# Tuning a nanobody against a Fictibacillus HPr domain protein

The starting design was a 120-residue nanobody, modelled against an HPr domain-containing protein from Fictibacillus. All structures here are predictions, and every change in binding was computed from those interfaces rather than measured. Residues are numbered sequentially along each chain, without an antibody numbering scheme.

Target sequence: MLKEAAKMKVICRTPLFAGNAGDVVRFFEKYEERVYVKKGGHTANGKSLLGLIALSCYPDSELDVICEPHNPSFYEELFTIGIFQRLPQ

Starting nanobody: DVQLVESGGGLVQPGGSLRLSCAASGDIFSIESMGWYRQAPGKQRELVATIRRSGSTYYADSVKGRFTISRDNAKNTVYLQMNSLRPEDTAVYYCNAFVIDSDDDPYYYWGQGTLVTVSS

Modelled complex:
């Protein structure tokens, strides 16, 4: 049977602070699933404004976004908010 | 790696019951949660139920009150008790394990699936 990565690698097009971080939190809060954002060795709760700001994302930062349990619709909608860009495989 | 083996699928009449089993083997201590997804023909795979290492459970709205997920830690096996089955529950049911590896990277493992058919 199949093993697959349980994360979506993305580029964050904007810094994550103030209003932009708030918009991301509001998006993640629409989902009952747990959402995590990783940058390098640091992991934040995606629904925590302070956690996202502490990641210190600069424009074009590479992040991993994790939705657990698995929800394909979450990953499809993630790219509709204008903050994240999908990385090619 | 983790291996998942499902069993318990079959043909059942509406209103009937089935119990699915999923035995996990391999790197079982890296499993953070296990669960069941299902896929009907022409539809996307959808979550049915999960159970975390902590014992916390989550159910899709469509199955709440009818399905129960449980775990036997001694056997490294999760169960899905499916009651009051409806034709809409017809699908291939997949066992899933959510795993965090030693490099803190998350993975899903999937079983091969077991067919459940609810038909009169």
């Amino acid at each position: 049977m199949l093993k697959e990565a349980a994360k979506m690698k993305v580029i964050c097009r904007t810094p994550l602070f103030a209003g932009n971080a708030g918009d991301v939190v509001r998006f993640f809060e629409k989902y009952e699933e747990r959402v995590y954002v990783k940058k390098g060795g640091h992991t934040a709760n995606g629904k925590s404004l302070l956690g996202l700001i502490a990641l210190s994302c600069y424009p074009d930062s590479e992040l991993d976004v994790i939705c657990e349990p698995h929800n394909p619709s979450f990953y499809e909608e993630l790219f509709t908010i204008g903050i994240f860009q999908r990385l090619p495989q | 790696d983790v291996q998942l083996v499902e069993s318990g699928g079959g043909l059942v009449q509406p209103g009937g019951s089935l119990r699915l089993s999923c035995a996990a083997s391999g790197d079982i201590f890296s499993i953070e949660s296990m669960g069941w997804y299902r896929q009907a023909p022409g539809k996307q795979r959808e979550l049915v139920a999960t159970i975390r290492r902590s014992g916390s459970t989550y159910y899709a709205d469509s199955v709440k009150g009818r399905f129960t997920i449980s775990r036997d830690n001694a056997k490294n096996t999760v169960y899905l008790q499916m009651n009051s089955l409806r034709p809409e529950d017809t699908a291939v049911y997949y066992c899933n394990a959510f795993v965090i590896d030693s490099d803190d990277d998350p993975y899903y493992y999937w079983g091969q699936g077991t067919l459940v058919t609810v038909s009169s």

The nanobody's CDR3 lay along the target's N-terminal strand. Binder Pro106, Tyr108 and the neighboring framework residue Trp110 made backbone hydrogen bonds with target Ala6, Glu4 and Leu2, respectively. CDR2 and nearby framework residues covered a second patch, formed by target Glu32, Arg34 and Glu68 through His70.

Each mutant was built on the working design, the best so far, and compared with it. Replacements always refer to the nanobody.

## CDR3 and its neighbors

Changing tyrosine 109 to aspartate ranked far worse. The tyrosine had rested against target Lys3 and hydrogen-bonded to it, whereas the mutant could not be placed reliably on the target. Aspartate complements lysine's charge, but that apparently could not substitute for a broad ring against the long side chain.

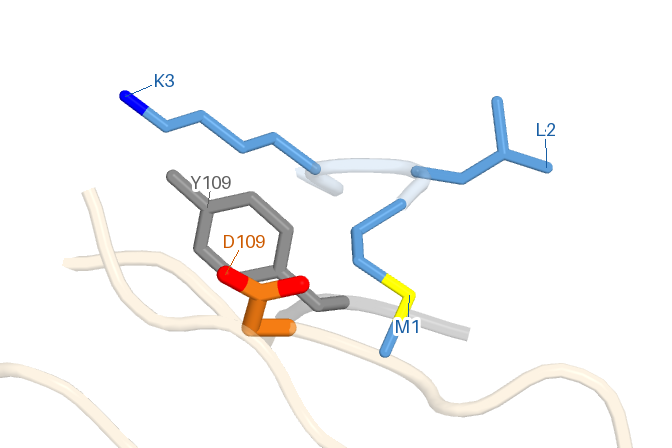
Tyrosine 109 to aspartate beside target Met1, Leu2 and Lys3, with the old side chain gray, the new one orange and the target blue. Throughout, dashed lines are the polar contacts of just the one model drawn; only those that persist from model to model count as bonds in the text.

Serine 33 to alanine, with proline 106 to valine, was predicted to be neutral. In CDR1, alanine gave up the serine's hydrogen bond to target Glu68. Valine preserved the backbone bond to target Ala6 and the contacts with Ala6, Lys7 and Ile66. Neither the hydroxyl nor the proline ring seemed essential.

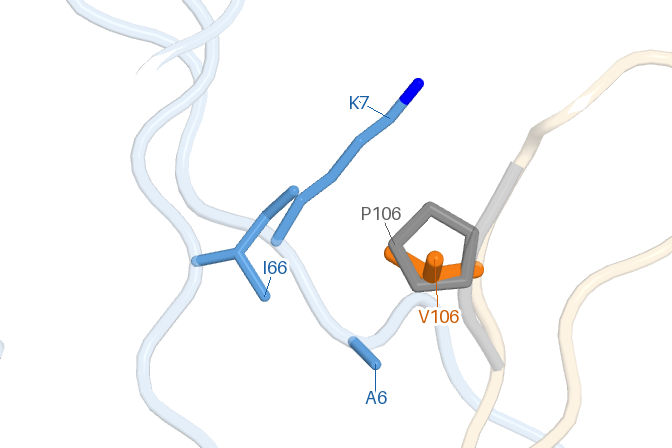
Proline 106 to valine near target Ala6, Lys7 and Ile66.

Replacing arginine 52 with glutamine left predicted binding essentially unchanged. This CDR2 arginine had formed a salt bridge with target Glu68 while pressing against the like-charged Arg34. Glutamine lost the bridge but hydrogen-bonded to Arg34, so the loss and the relief from repulsion may have cancelled.

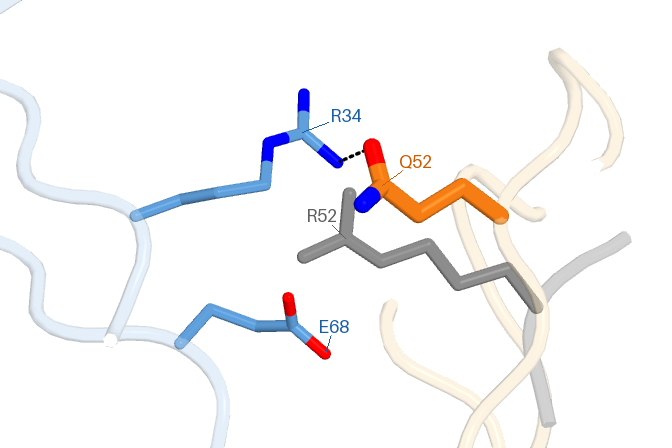
Arginine 52 to glutamine near target Arg34 and Glu68.

Aspartate 105 to tyrosine, together with proline 106 to valine, made predicted binding much weaker. No dependable complex emerged. Since valine had already been tolerated, suspicion fell on the tyrosine, which removed a salt bridge to target Lys7 and added bulk to the loop.

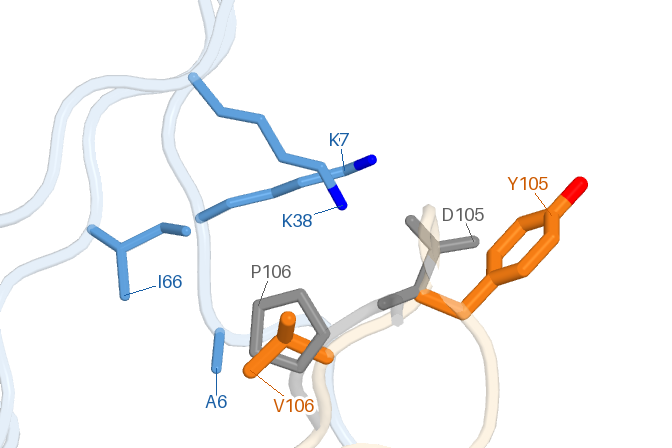
Aspartate 105 to tyrosine and proline 106 to valine near target Ala6, Lys7, Lys38 and Ile66.

The mutant combining serine 33 to histidine and tyrosine 108 to serine was far inferior by the score. Its placement was uncertain. Tyr108 had touched target Glu4, Ala6 and His70 and hydrogen-bonded to the backbone of Cys67 and His70. Serine could hardly span that distance, although histidine might also have crowded target Glu68.

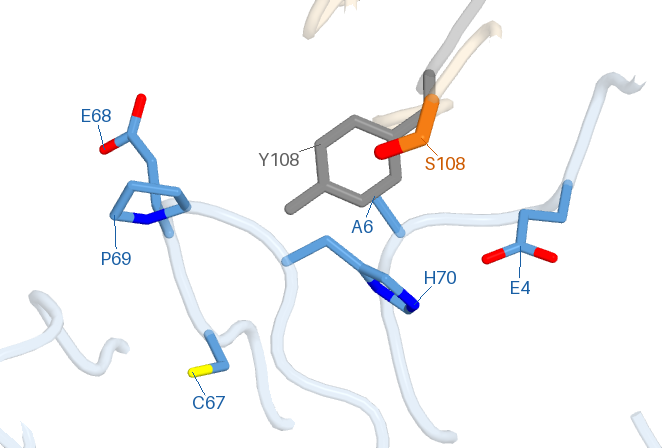
Tyrosine 108 to serine near target Glu4, Ala6 and Cys67 through His70.

Arginine 52 to lysine, aspartate 104 to serine and tyrosine 109 to histidine were together predicted to be strongly deleterious. The original residues had engaged target Arg34 and Glu68, Lys38, and Lys3, respectively. With all three sites altered and no trustworthy structure to inspect, the cause remained unclear.

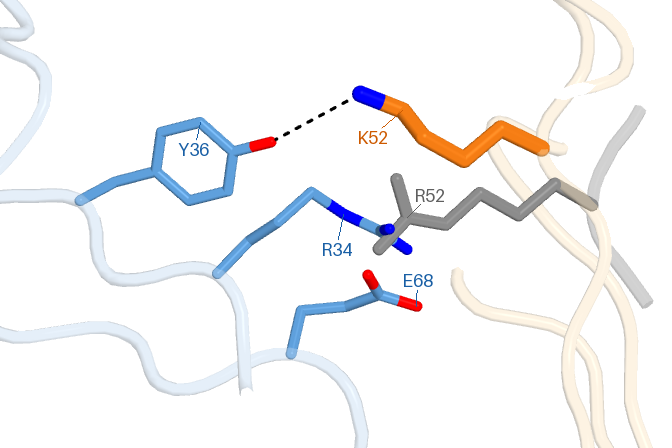
Arginine 52 to lysine near target Arg34, Tyr36 and Glu68.

Aspartate 104 to glycine plus proline 106 to alanine ranked about level with the working design. The salt bridges from binder positions 104 and 105 to target Lys38 and Lys7 both disappeared. Alanine lost proline's nonpolar contacts but held the backbone bond to target Ala6, suggesting that the main chain mattered most here.

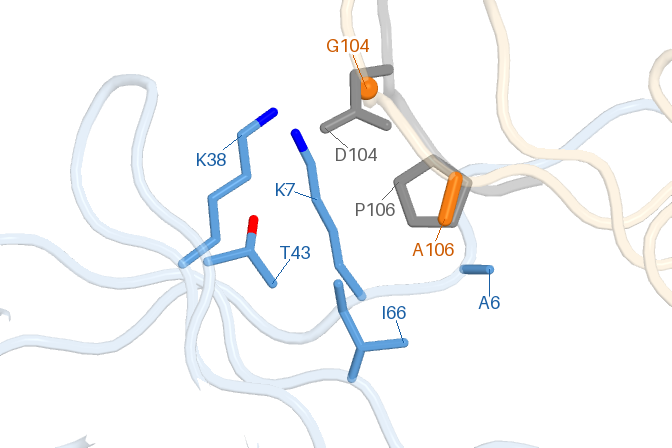
Aspartate 104 to glycine and proline 106 to alanine near target Ala6, Lys7, Lys38, Thr43 and Ile66.

With tyrosine 58 to lysine and tyrosine 109 to lysine, predicted binding was sharply reduced. The model found no convincing arrangement. Binder Tyr58 had leaned on and hydrogen-bonded to target Glu32, where lysine might seem suitable. Lysine at 109, however, would put a positive charge beside target Lys3, a plausible source of trouble.

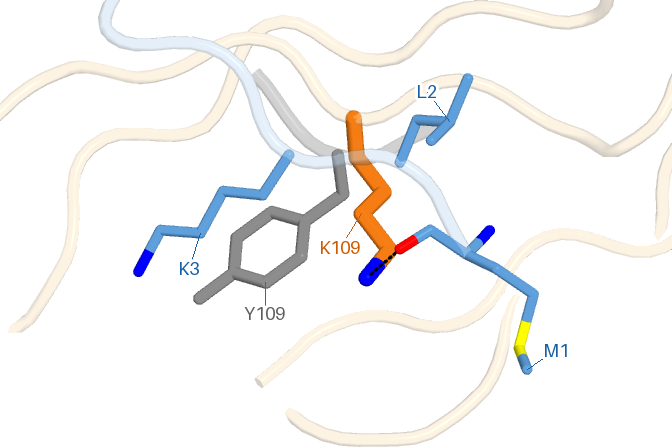
Tyrosine 109 to lysine beside target Met1, Leu2 and Lys3.

Proline 106 to tryptophan made little difference to predicted binding. The large ring reached target Tyr36 and Ile66, and the backbone bond to Ala6 survived, though binder Asp104 lost its backbone bond to target Lys38. Position 106 evidently accepted very different sizes.

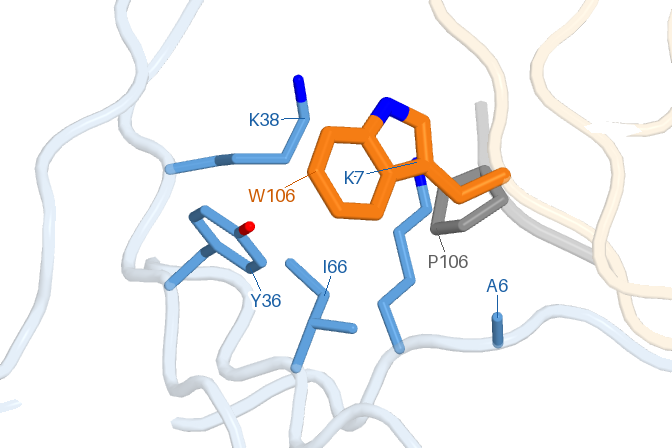
Proline 106 to tryptophan near target Ala6, Lys7, Tyr36, Lys38 and Ile66.

Pairing tyrosine 107 to leucine with tyrosine 109 to lysine ranked far worse. Both rings had flanked target Lys3, with Tyr107 also covering Ala5, and the mutant had no well-defined position. Lysine 109 again looked suspect, though leucine's share could not be separated.

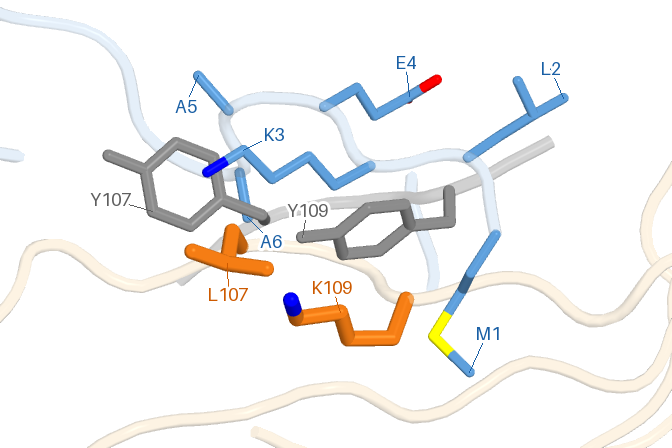
Tyrosine 107 to leucine and tyrosine 109 to lysine along target Met1 through Ala6.

Predicted binding was also much weaker for proline 106 to valine with tyrosine 108 to serine. Again the model could not settle on a complex. Given valine's earlier tolerance, this pointed to Tyr108, whose ring probably tied the target's N-terminal strand and His70 loop into one binding surface. After all these mutants, the working design was still the starting sequence.

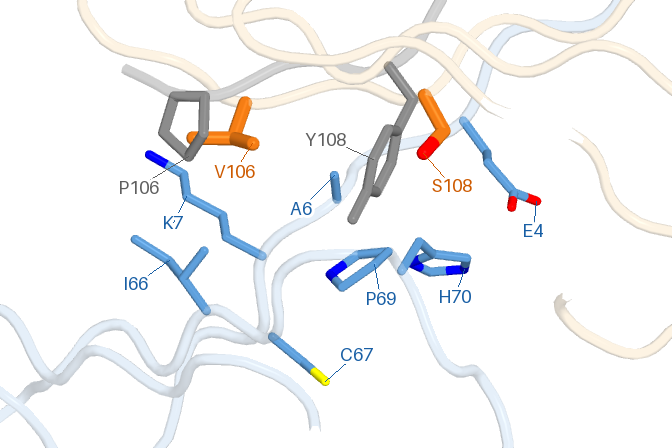
Proline 106 to valine and tyrosine 108 to serine near target Glu4, Ala6, Lys7, Ile66, Cys67, Pro69 and His70.

## Position 50 and the CDR3 loop

Threonine 50 to tyrosine, aspartate 104 to glycine and proline 106 to alanine together improved predicted binding. The latter pair had been neutral alone, implicating Tyr50. Like threonine, it touched target Pro69, but an aromatic face probably suited the proline ring better.

Gly104 and Ala106 retained backbone bonds to target Lys38 and Ala6. Binder Tyr108 traded its hydrogen bond to target His70 for one to Tyr75, while binder Tyr58 lost its bond to target Glu32. All three replacements entered the working design.

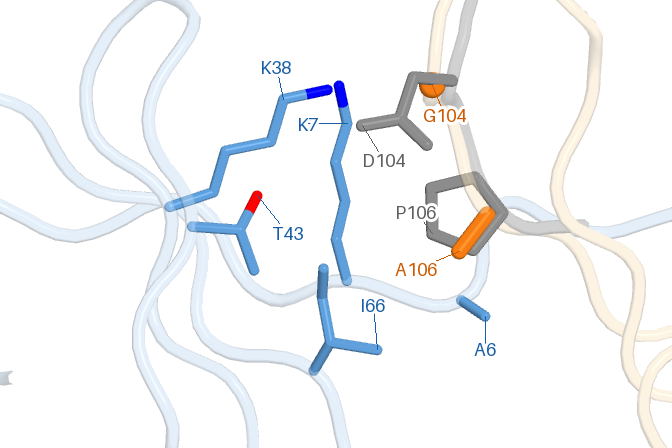
Aspartate 104 to glycine and proline 106 to alanine near target Ala6, Lys7, Lys38, Thr43 and Ile66.

Tyrosine 50 to phenylalanine, aspartate 105 to asparagine and tyrosine 109 to histidine were jointly predicted to be neutral, and were not kept. Phenylalanine still covered target Pro69, so the hydroxyl appeared dispensable. Asparagine lost the salt bridge that Asp105 had by then formed with target Lys38, while binder Arg52 regained its bridge to target Glu68.

Histidine stayed against target Lys3. A smaller ring could therefore serve at 109, at least in this background, and histidine alone might not explain the earlier triple mutant's poor result.

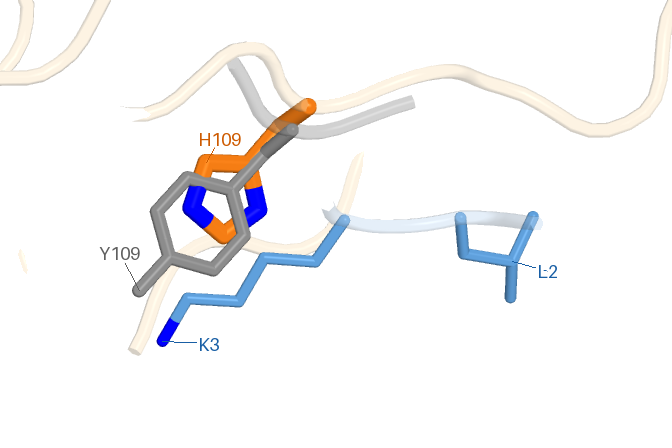
Tyrosine 109 to histidine beside target Leu2 and Lys3.

Tyrosine 50 to asparagine with aspartate 105 to methionine proved far inferior by the score. No reliable binding mode was found. Asparagine removed the ring over target Pro69, and methionine removed the charge facing Lys38. Since uncharged asparagine had been tolerated at 105, the lost ring or methionine's longer, greasier side chain seemed likelier causes.

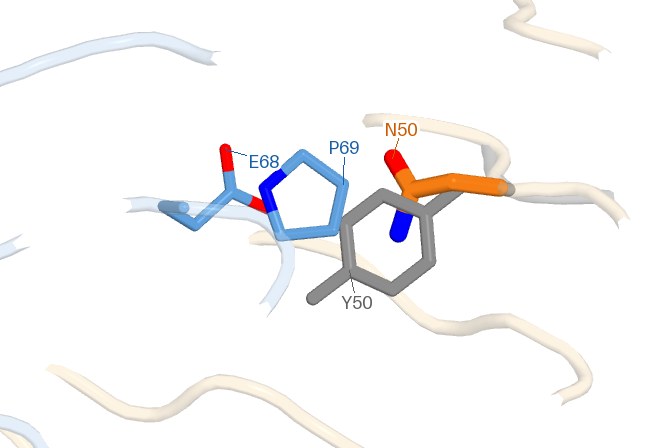
Tyrosine 50 to asparagine near target Glu68 and Pro69.

## CDR2 and the surface around target Arg34

Arginine 52 to tryptophan, combined with serine 54 to aspartate, ranked far better. Tryptophan removed the positive charge beside target Arg34, lay against Arg34, Glu68 and Pro69, and hydrogen-bonded to Glu68. Ser54 had made no lasting contact, but aspartate formed a salt bridge with Arg34, which also gained a hydrogen bond from binder Ser56.

Glutamine at 52 had removed the repulsion without benefit, so the gain probably came from the larger ring, the new charge pair or both. The two replacements were carried forward.

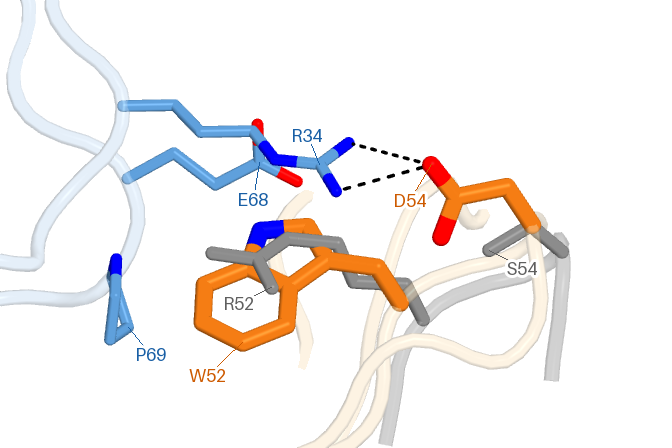
Arginine 52 to tryptophan and serine 54 to aspartate near target Arg34, Glu68 and Pro69.

Changing tyrosine 58 to methionine was predicted to be beneficial. By then the tyrosine only rested against target Glu32. Methionine reached Glu32, Glu33 and Pro69, although binder Tyr108 lost a recently acquired contact with Pro69. A flexible, uncharged chain may have followed this surface more closely than a rigid ring, and the replacement was kept.

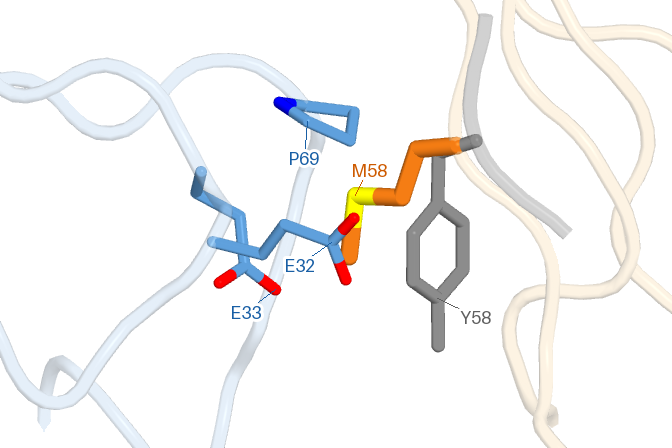
Tyrosine 58 to methionine near target Glu32, Glu33 and Pro69.

## The assembled interface

That mutant was the best overall and ranked far better than the start, with a confidently predicted interface. It carried Tyr50, Trp52, Asp54, Met58, Gly104 and Ala106.

Final nanobody: DVQLVESGGGLVQPGGSLRLSCAASGDIFSIESMGWYRQAPGKQRELVAYIWRDGSTMYADSVKGRFTISRDNAKNTVYLQMNSLRPEDTAVYYCNAFVIDSDGDAYYYWGQGTLVTVSS

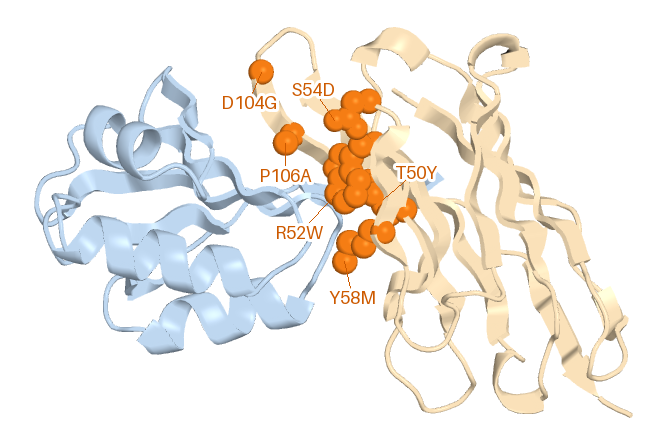
The final complex, with the target pale blue, the binder pale orange and side chains that differ from the start as orange spheres.

## What this target wants from a binder

The predictions favored preserving the backbone pairing of binder positions 106, 108 and 110 with the target's N-terminal segment. They favored tyrosine at 108 and a ring at 109 against target Lys3. Side chains at 104 and 106 mattered less.

The predicted gains centered on CDR2: an aromatic residue at 50 over target Pro69, tryptophan at 52 paired with aspartate at 54 around target Arg34, and methionine at 58 reaching target Glu32, Glu33 and Pro69.

The clearest replacement to avoid was aspartate at 109. Lysine at 109, serine at 108, asparagine at 50 and bulky residues at 105 also appeared only in poorly ranked mutants, though always alongside other replacements.